# Changing an antibody against a BFN domain-containing protein

The target is a BFN domain-containing protein from unclassified Armatimonadota, possibly just one domain of it: MKVVGVYEHVEQGSGQPTAFVLLRDSRGRSVLIVIGKFEAMAISLALEGHSADRPLPYDLLNSVVEKMGGSVDRILIDDLWNNTYYAKVGLVVDGKSMEVDSRPSDAIALGLRAHARIYMAESVLEKAAVQEE

The starting antibody Fv, with heavy and light chains each numbered sequentially: VH: DVQLQESGPSLVKPSQTLSLTCSVTGDSISYGYWSWIRKFPGNRLEYMGYVGYDGETYYNPSLKSRISITRDTSKNQYYLDLNSVTTEDTATYYCANVYNGYWGQGTLVTVSA VL: DIVLTQSPATLSVTPGNSVSLSCRASQSVYFLVHWYQQKSHESPRLLIKAATSRASGIPSRFSGSGSGTDFTLSINSVETEDFGMYFCQQILSLPVTFGGGTKLEIK

Modelled complex:
């Protein structure tokens, strides 16, 4: 999965903008995930190669992983249950793999900063993807 | 303030390769998606493809592997090569980031003997 | 490919009047439509991002609405500088596709 961009939309009757991240796979399947406003800003900054004046929590988190001798290896969005997406942050520490549960928005923000690949389970893509017929 | 500028020849002979350069200022091509689009006589727009922030490419199947899009991040430029052109490839060629809506002014390329 | 159909092809209007331009997609593109203005020999100018978000520096007389398959660009109180071509673009699916355009001209 590649991050295409972050977009805001105001639903009729809502009055408040909702933020989305748009993901696309190598086959052209697209997924929109609702995300929080702060997470949208963090993803947008990473996509544009811009930095905040002070490290964001995701910058700090990546630095902590590195200082402890590890790296962020991959992001996996592995479940969609009750309209909620679930993700895992894949870490490698001393050659051993481990996973940490995360919201997709946080995982994406972290993964972009670590240059980690973003994967989505085929079962999630089958439920969530917008496909051209 | 993002600016895109197309450059290259305005005349190409049939069977040759059309080669264009897009120079980008105000943003880094190491981030986002950088595309080529063409506008035919009669104002029809065709999306040709992109090179993305990770160096991956997408090419419109309509171009049947005639297309190659490459980049040079050190020069902040990306390139279009379109092989084996015919007169049907006569168009105005734009470089653009179509997800954020940034476009160059376009360059007319005429394919004729 | 997702087909975007714009109507009308040409719209004649007296300055000061309001207009609406239509873009219809062959399948749902959610809200992922951009609107552009293009004048002769110029680059396309982004007006509306993601159906409803006015781009930076675009006058408030421009607004966008719609979702799914039906999208509208509205221009309140058209000014003489607004005449030109308008087209929509979807960003949901590859290949990216464009509408055929609406020419806005003085009546």

All structures and binding changes here are computed, and none has been confirmed by measurement.

## 1. Heavy Glu56 to Asp

Introduced into the starting design, heavy Glu56 to Asp produces no net change in predicted binding. The shorter acid in CDR-H2 lies less closely against target Lys2 but keeps its salt bridge, so the extra length seems dispensable. Glu stays.

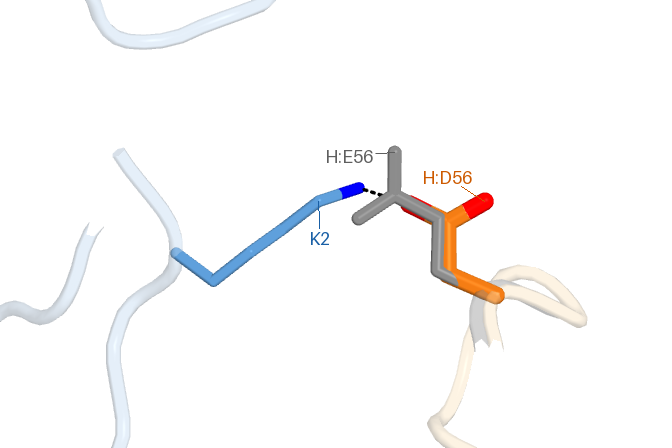
Heavy Glu56 to Asp beside target Lys2, with the old side chain gray, the new one orange and target residues blue. Here and below, any dashes link polar atoms that lie close in one sampled model; the text goes by what most predictions agree on, which may be fewer bonds.

## 2. Light His34 to Leu, Thr52 to Asn and Ile91 to Leu

Weaker binding is computed for light His34 to Leu, Thr52 to Asn and Ile91 to Leu together. Originally, Ile91 in CDR-L3 rests against target Tyr7, His34 grazes that ring, and Thr52 skims target His9 and Val10. The mutant cannot be placed reliably on the target, so the cause is unclear.

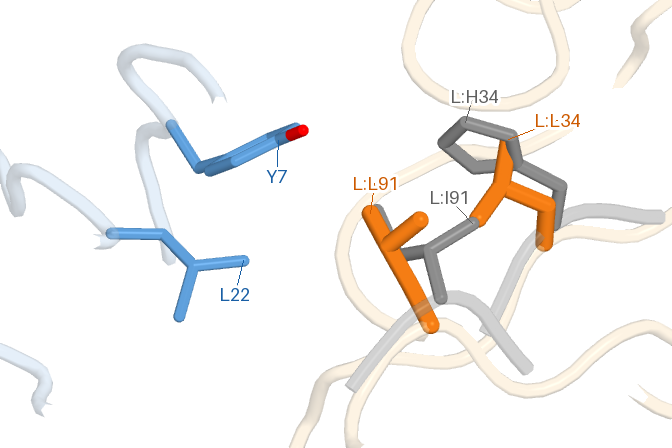
Light Ile91 to Leu and His34 to Leu, with target Tyr7 and Leu22.

## 3. Heavy Gly32 to Lys and Tyr33 to Trp, light Leu94 to Pro

With heavy Gly32 to Lys, heavy Tyr33 to Trp and light Leu94 to Pro, the antibody is predicted to bind about as before. Lys32 reaches target Glu48. Trp33 keeps the hydrogen bond to the backbone of target Val3 and extends to Lys2, while Pro94 touches target Gly28 as well as Arg24. The added contacts bring no clear benefit, and the changes are dropped.

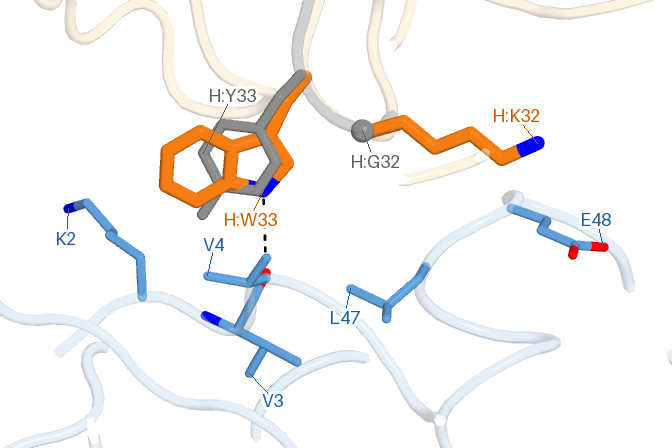
Heavy Tyr33 to Trp and Gly32 to Lys, with target Lys2, Val3, Val4, Leu47 and Glu48.

## 4. Light Leu94 to Tyr

The light Leu94 to Tyr mutant has weaker modelled binding than the best design so far. Like Leu, Tyr lies against target Arg24, and it adds a hydrogen bond there. However, light Asp1 and Ile2 lose their backbone hydrogen bonds to target Glu132. The ring may be too bulky for this spot in CDR-L3.

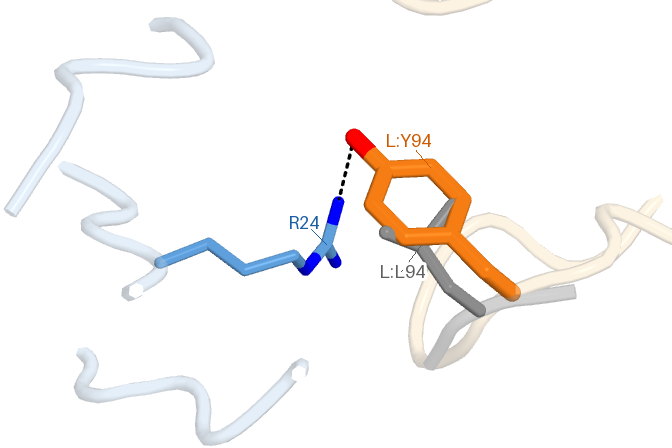
Light Leu94 to Tyr beside target Arg24.

## 5. Heavy Tyr31 to Met

After heavy Tyr31 to Met, predicted affinity is about the same. The CDR-H1 tyrosine covers target Leu47, Glu48 and Gly49, whereas Met keeps only Leu47. A sizeable greasy side chain against that leucine may be enough, but Tyr stays.

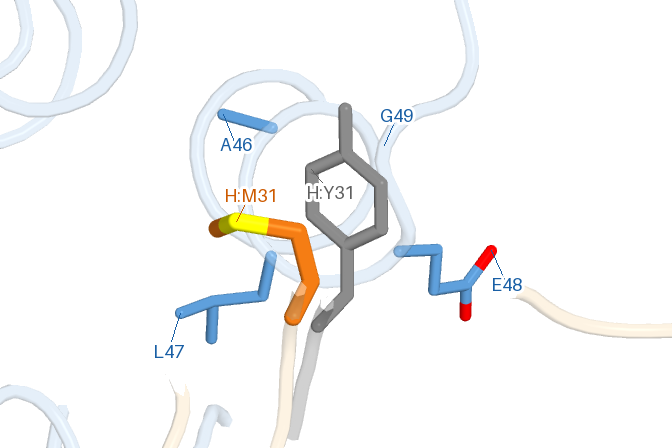
Heavy Tyr31 to Met, with target Ala46, Leu47, Glu48 and Gly49.

## 6. Heavy Gly32 to Thr, light Ser53 to Val

One would expect the mutant with heavy Gly32 to Thr and light Ser53 to Val to bind more tightly. Gly32 only brushes target Leu47, while Thr settles against both Leu47 and Glu48 at the end of a helix. In CDR-L2, Val53 makes fuller contact with target Glu8 than Ser does. Heavy Asp27 also gains a hydrogen bond to target His50, and heavy Tyr53 reaches Leu47.

Both small, branched side chains plausibly fill gaps, though their contributions cannot be separated. This becomes the best design so far.

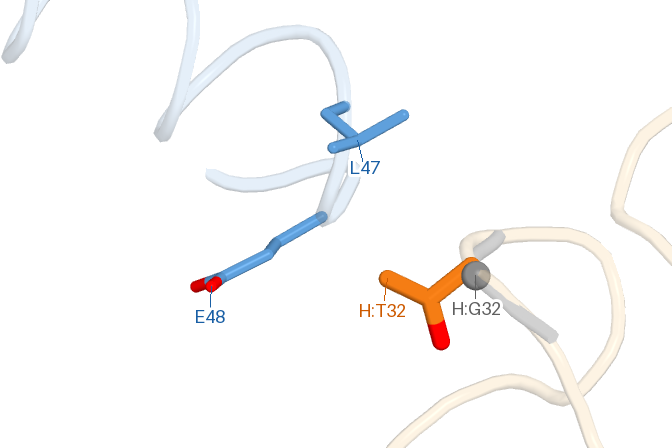
Heavy Gly32 to Thr, with target Leu47 and Glu48.

## 7. Heavy Tyr31 to Ala and Tyr53 to Arg, light Leu92 to Thr

Heavy Tyr31 to Ala, heavy Tyr53 to Arg and light Leu92 to Thr produce a large loss in predicted binding. Ala31 touches only target Glu48. Arg53 gives up the hydrogen bond to the backbone of target Val3 and scarcely meets Leu47, and heavy Thr32 loses its hold on the helix too. Light Thr92 preserves Leu's contacts with target Arg24, Ser30 and Val130, so suspicion falls on the heavy changes.

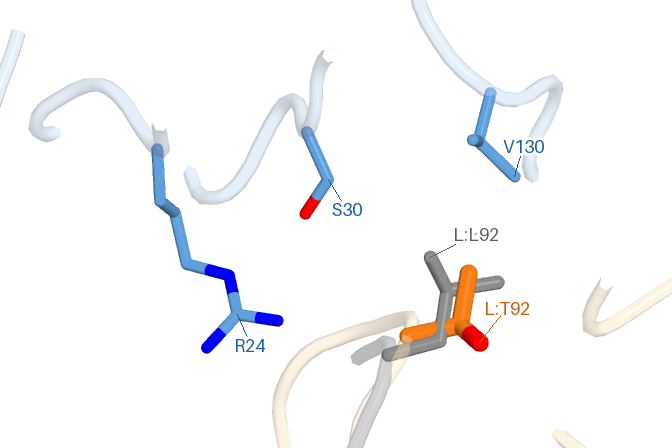
Light Leu92 to Thr, with target Arg24, Ser30 and Val130.

## 8. Light Ser93 to Arg

Computed binding is essentially unaltered by light Ser93 to Arg. Ser in CDR-L3 hydrogen-bonds to target Gln131. Arg bonds to the backbone of target Val130 and Gln131 and forms a salt bridge with Glu132. Ordering a long side chain against the end of the target chain may cost as much as these bonds return. Ser stays.

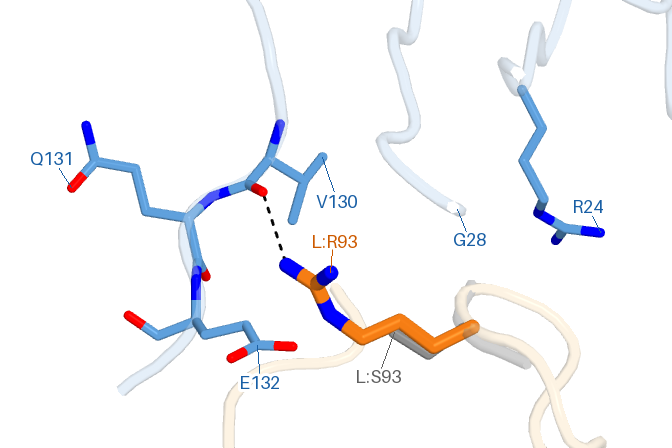
Light Ser93 to Arg, with target Arg24, Gly28, Val130, Gln131 and Glu132.

## 9. Heavy Tyr31 to Val and Glu56 to Leu, light Ser93 to Met

Given heavy Tyr31 to Val, heavy Glu56 to Leu and light Ser93 to Met, the antibody is predicted to bind more loosely. Val31 hardly reaches target Leu47, and Leu56 loses Glu's already faint contact with target Lys2. Met93 trades the hydrogen bond to target Gln131 for contact with Glu132. A short residue at heavy 31 again accompanies a loss, though it is not tested alone.

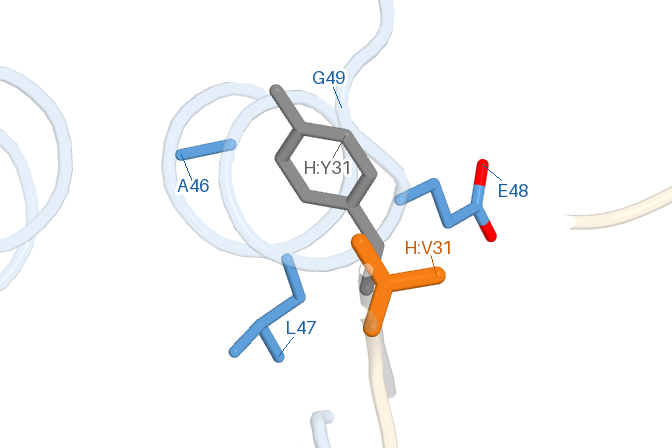
Heavy Tyr31 to Val, with target Ala46, Leu47, Glu48 and Gly49.

## 10. Light Leu94 to Phe

The light Leu94 to Phe mutant has weaker modelled binding than the best design so far. Both residues lie against target Arg24, so the contacts do not explain it. With Tyr also unfavorable and Pro tolerated in combination, this position seems to prefer a compact side chain to an aromatic one.

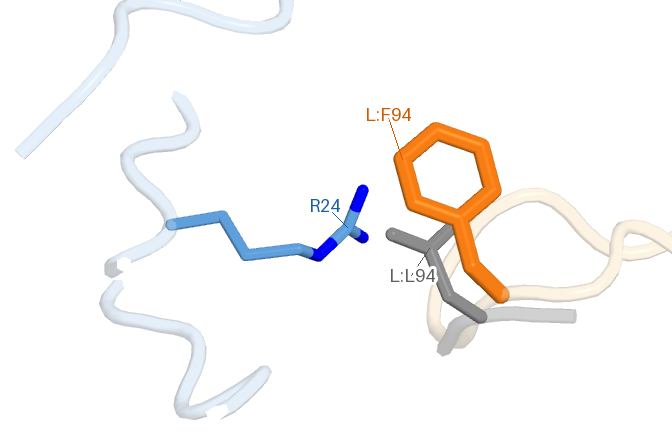
Light Leu94 to Phe beside target Arg24.

## 11. Heavy Tyr53 to Glu, light Ser93 to Gly

After heavy Tyr53 to Glu and light Ser93 to Gly, predicted affinity is lower. Glu53 only grazes target Leu47, and both it and heavy Tyr33 lack their former hydrogen bonds to the backbone of target Val3. Gly93 loses the bond to target Gln131. Either change could be responsible, but neither Arg nor Glu reproduces Tyr53's pairing of a greasy ring with a hydrogen bond.

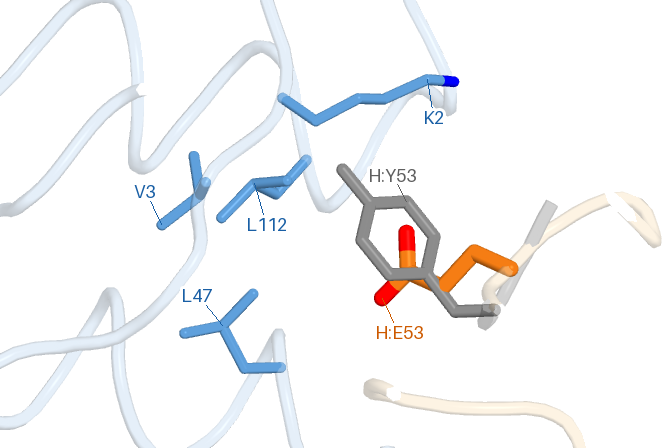
Heavy Tyr53 to Glu, with target Lys2, Val3, Leu47 and Leu112.

## 12. Heavy Asp54 to Gln, light Phe31 to Ser

One would expect the mutant with heavy Asp54 to Gln and light Phe31 to Ser to bind about as tightly as the best design so far. Gln54 replaces a salt bridge to target Lys2 with a hydrogen bond. Ser31 in CDR-L1 hydrogen-bonds to target His9 but abandons Phe's hydrophobic contacts with target Phe20 and Leu32. Both changes could be neutral, or they could cancel. The pair is not kept.

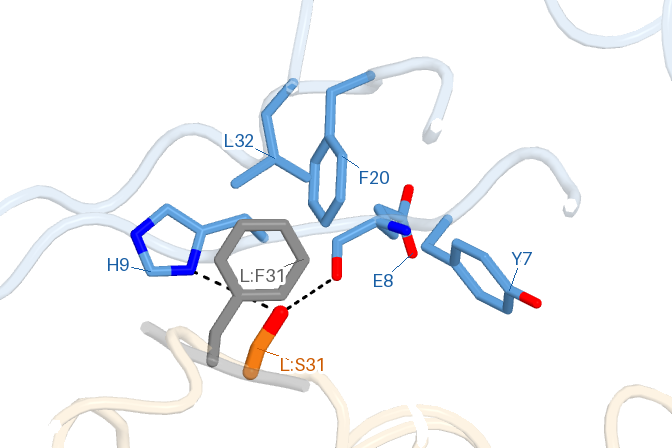
Light Phe31 to Ser, with target Tyr7, Glu8, His9, Phe20 and Leu32.

## 13. Light Leu32 to Gly

Light Leu32 to Gly produces a large loss in predicted binding. This CDR-L1 leucine nestles among target Tyr7, Leu22 and Leu32, all on strands, while Gly makes no lasting contact. Removing the side chain probably leaves a hole in a hydrophobic patch and may also loosen the loop.

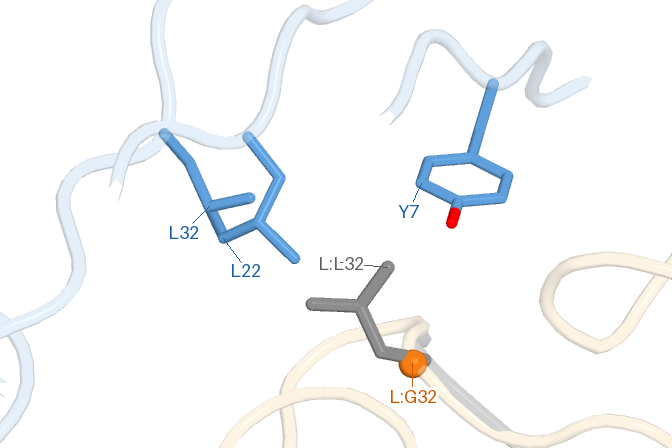
Light Leu32 to Gly, with target Tyr7, Leu22 and Leu32.

## 14. Heavy Asp54 to Gln

Tighter binding is computed for heavy Asp54 to Gln alone. The CDR-H2 residue stays against target Lys2, with a hydrogen bond in place of the salt bridge. A neutral amide may be cheaper to pull out of water than an acid. This becomes the best design so far, and it implies that light Phe31 to Ser offsets the gain in mutant 12.

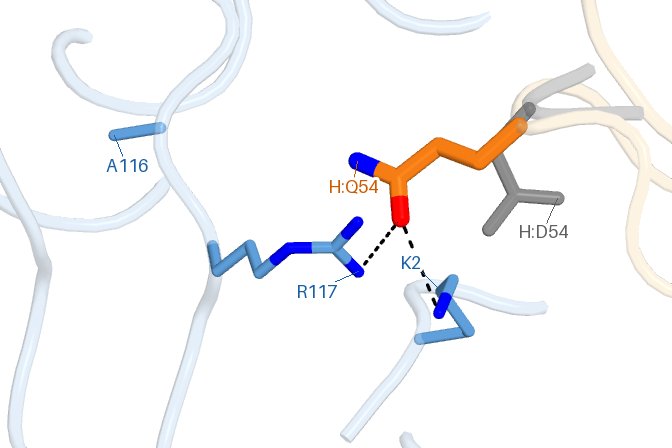
Heavy Asp54 to Gln, with target Lys2, Ala116 and Arg117.

## 15. Heavy Tyr31 to Phe

With heavy Tyr31 to Phe, the antibody is predicted to bind about as before. Phe covers the same target Leu47, Glu48 and Gly49, so the hydroxyl appears unnecessary. Tyr stays.

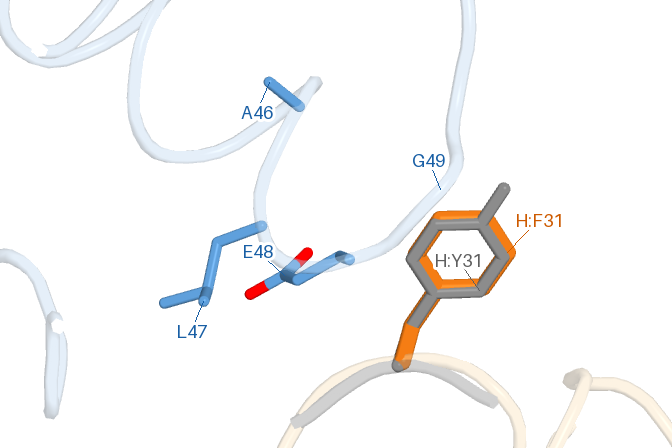
Heavy Tyr31 to Phe, with target Ala46, Leu47, Glu48 and Gly49.

## 16. Heavy Glu56 to Asp, light Tyr30 to Leu and Pro95 to Asn

The mutant with heavy Glu56 to Asp, light Tyr30 to Leu and light Pro95 to Asn has much stronger modelled binding than the best design so far. Asp56 draws back from target Lys2, Leu30 keeps Tyr's contacts with target Leu32 and Val130, and neither Pro95 nor Asn95 holds onto the target. Elsewhere, heavy Tyr99 and light Asp1 gain backbone hydrogen bonds to target Tyr7 and Glu132 respectively, while light Leu32 keeps only target Leu22.

These contacts do not readily explain so large a gain. Asp56 is neutral in mutant 1, which hints that the light changes help the loops settle, but neither is isolated. All three are kept.

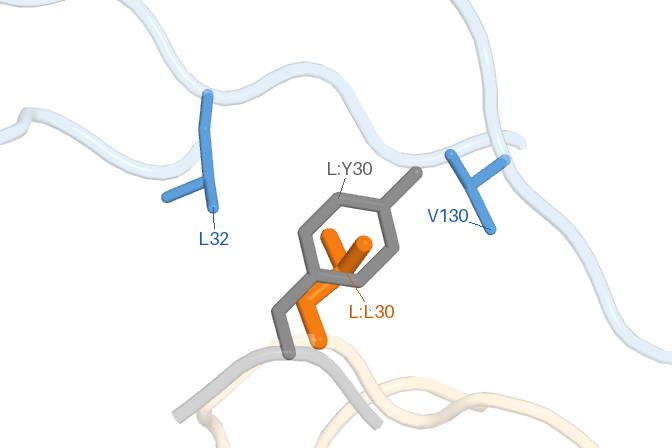
Light Tyr30 to Leu, with target Leu32 and Val130.

## What the target wants from a binder

Mutant 16 is the overall best, predicted to bind far better than the start. It carries heavy Thr32, Gln54 and Asp56 with light Leu30, Val53 and Asn95.

Its sequence is: VH: DVQLQESGPSLVKPSQTLSLTCSVTGDSISYTYWSWIRKFPGNRLEYMGYVGYQGDTYYNPSLKSRISITRDTSKNQYYLDLNSVTTEDTATYYCANVYNGYWGQGTLVTVSA VL: DIVLTQSPATLSVTPGNSVSLSCRASQSVLFLVHWYQQKSHESPRLLIKAATVRASGIPSRFSGSGSGTDFTLSINSVETEDFGMYFCQQILSLNVTFGGGTKLEIK

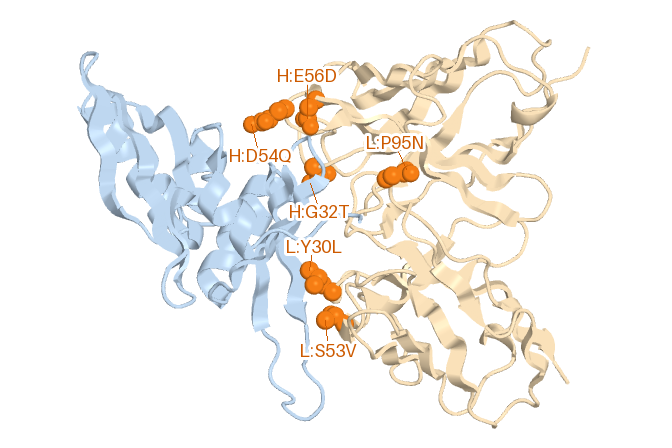
The whole final complex, with the target pale blue, the antibody pale orange and side chains that differ from the start as orange spheres.

On the light chain, the predictions favor hydrophobic cover for target Tyr7, Phe20, Leu22, Leu32 and Val130. Light Leu32 has the clearest support, followed by Phe31, with Leu30 alongside. Light 91 and 92 hydrogen-bond to target Arg24 through their backbones, and a compact residue suits light 94.

On the heavy chain, they favor a large hydrophobic residue at 31 (Tyr, Phe or Met) against target Leu47, Tyr at 33 and 53 to bond with the backbone of target Val3, and neutral Gln at 54 beside target Lys2. Small branched residues at heavy 32 and light 53 help as a pair.

The predictions argue against stripping the side chains from light 31 or 32 and against aromatic rings at light 94. Less certainly, since these appear only in combinations, they disfavor short residues at heavy 31 and charges at heavy 53. A salt bridge alone is no reason to expect tighter binding here: adding one at light 93 brings no predicted gain, while exchanging one at heavy 54 for a hydrogen bond does.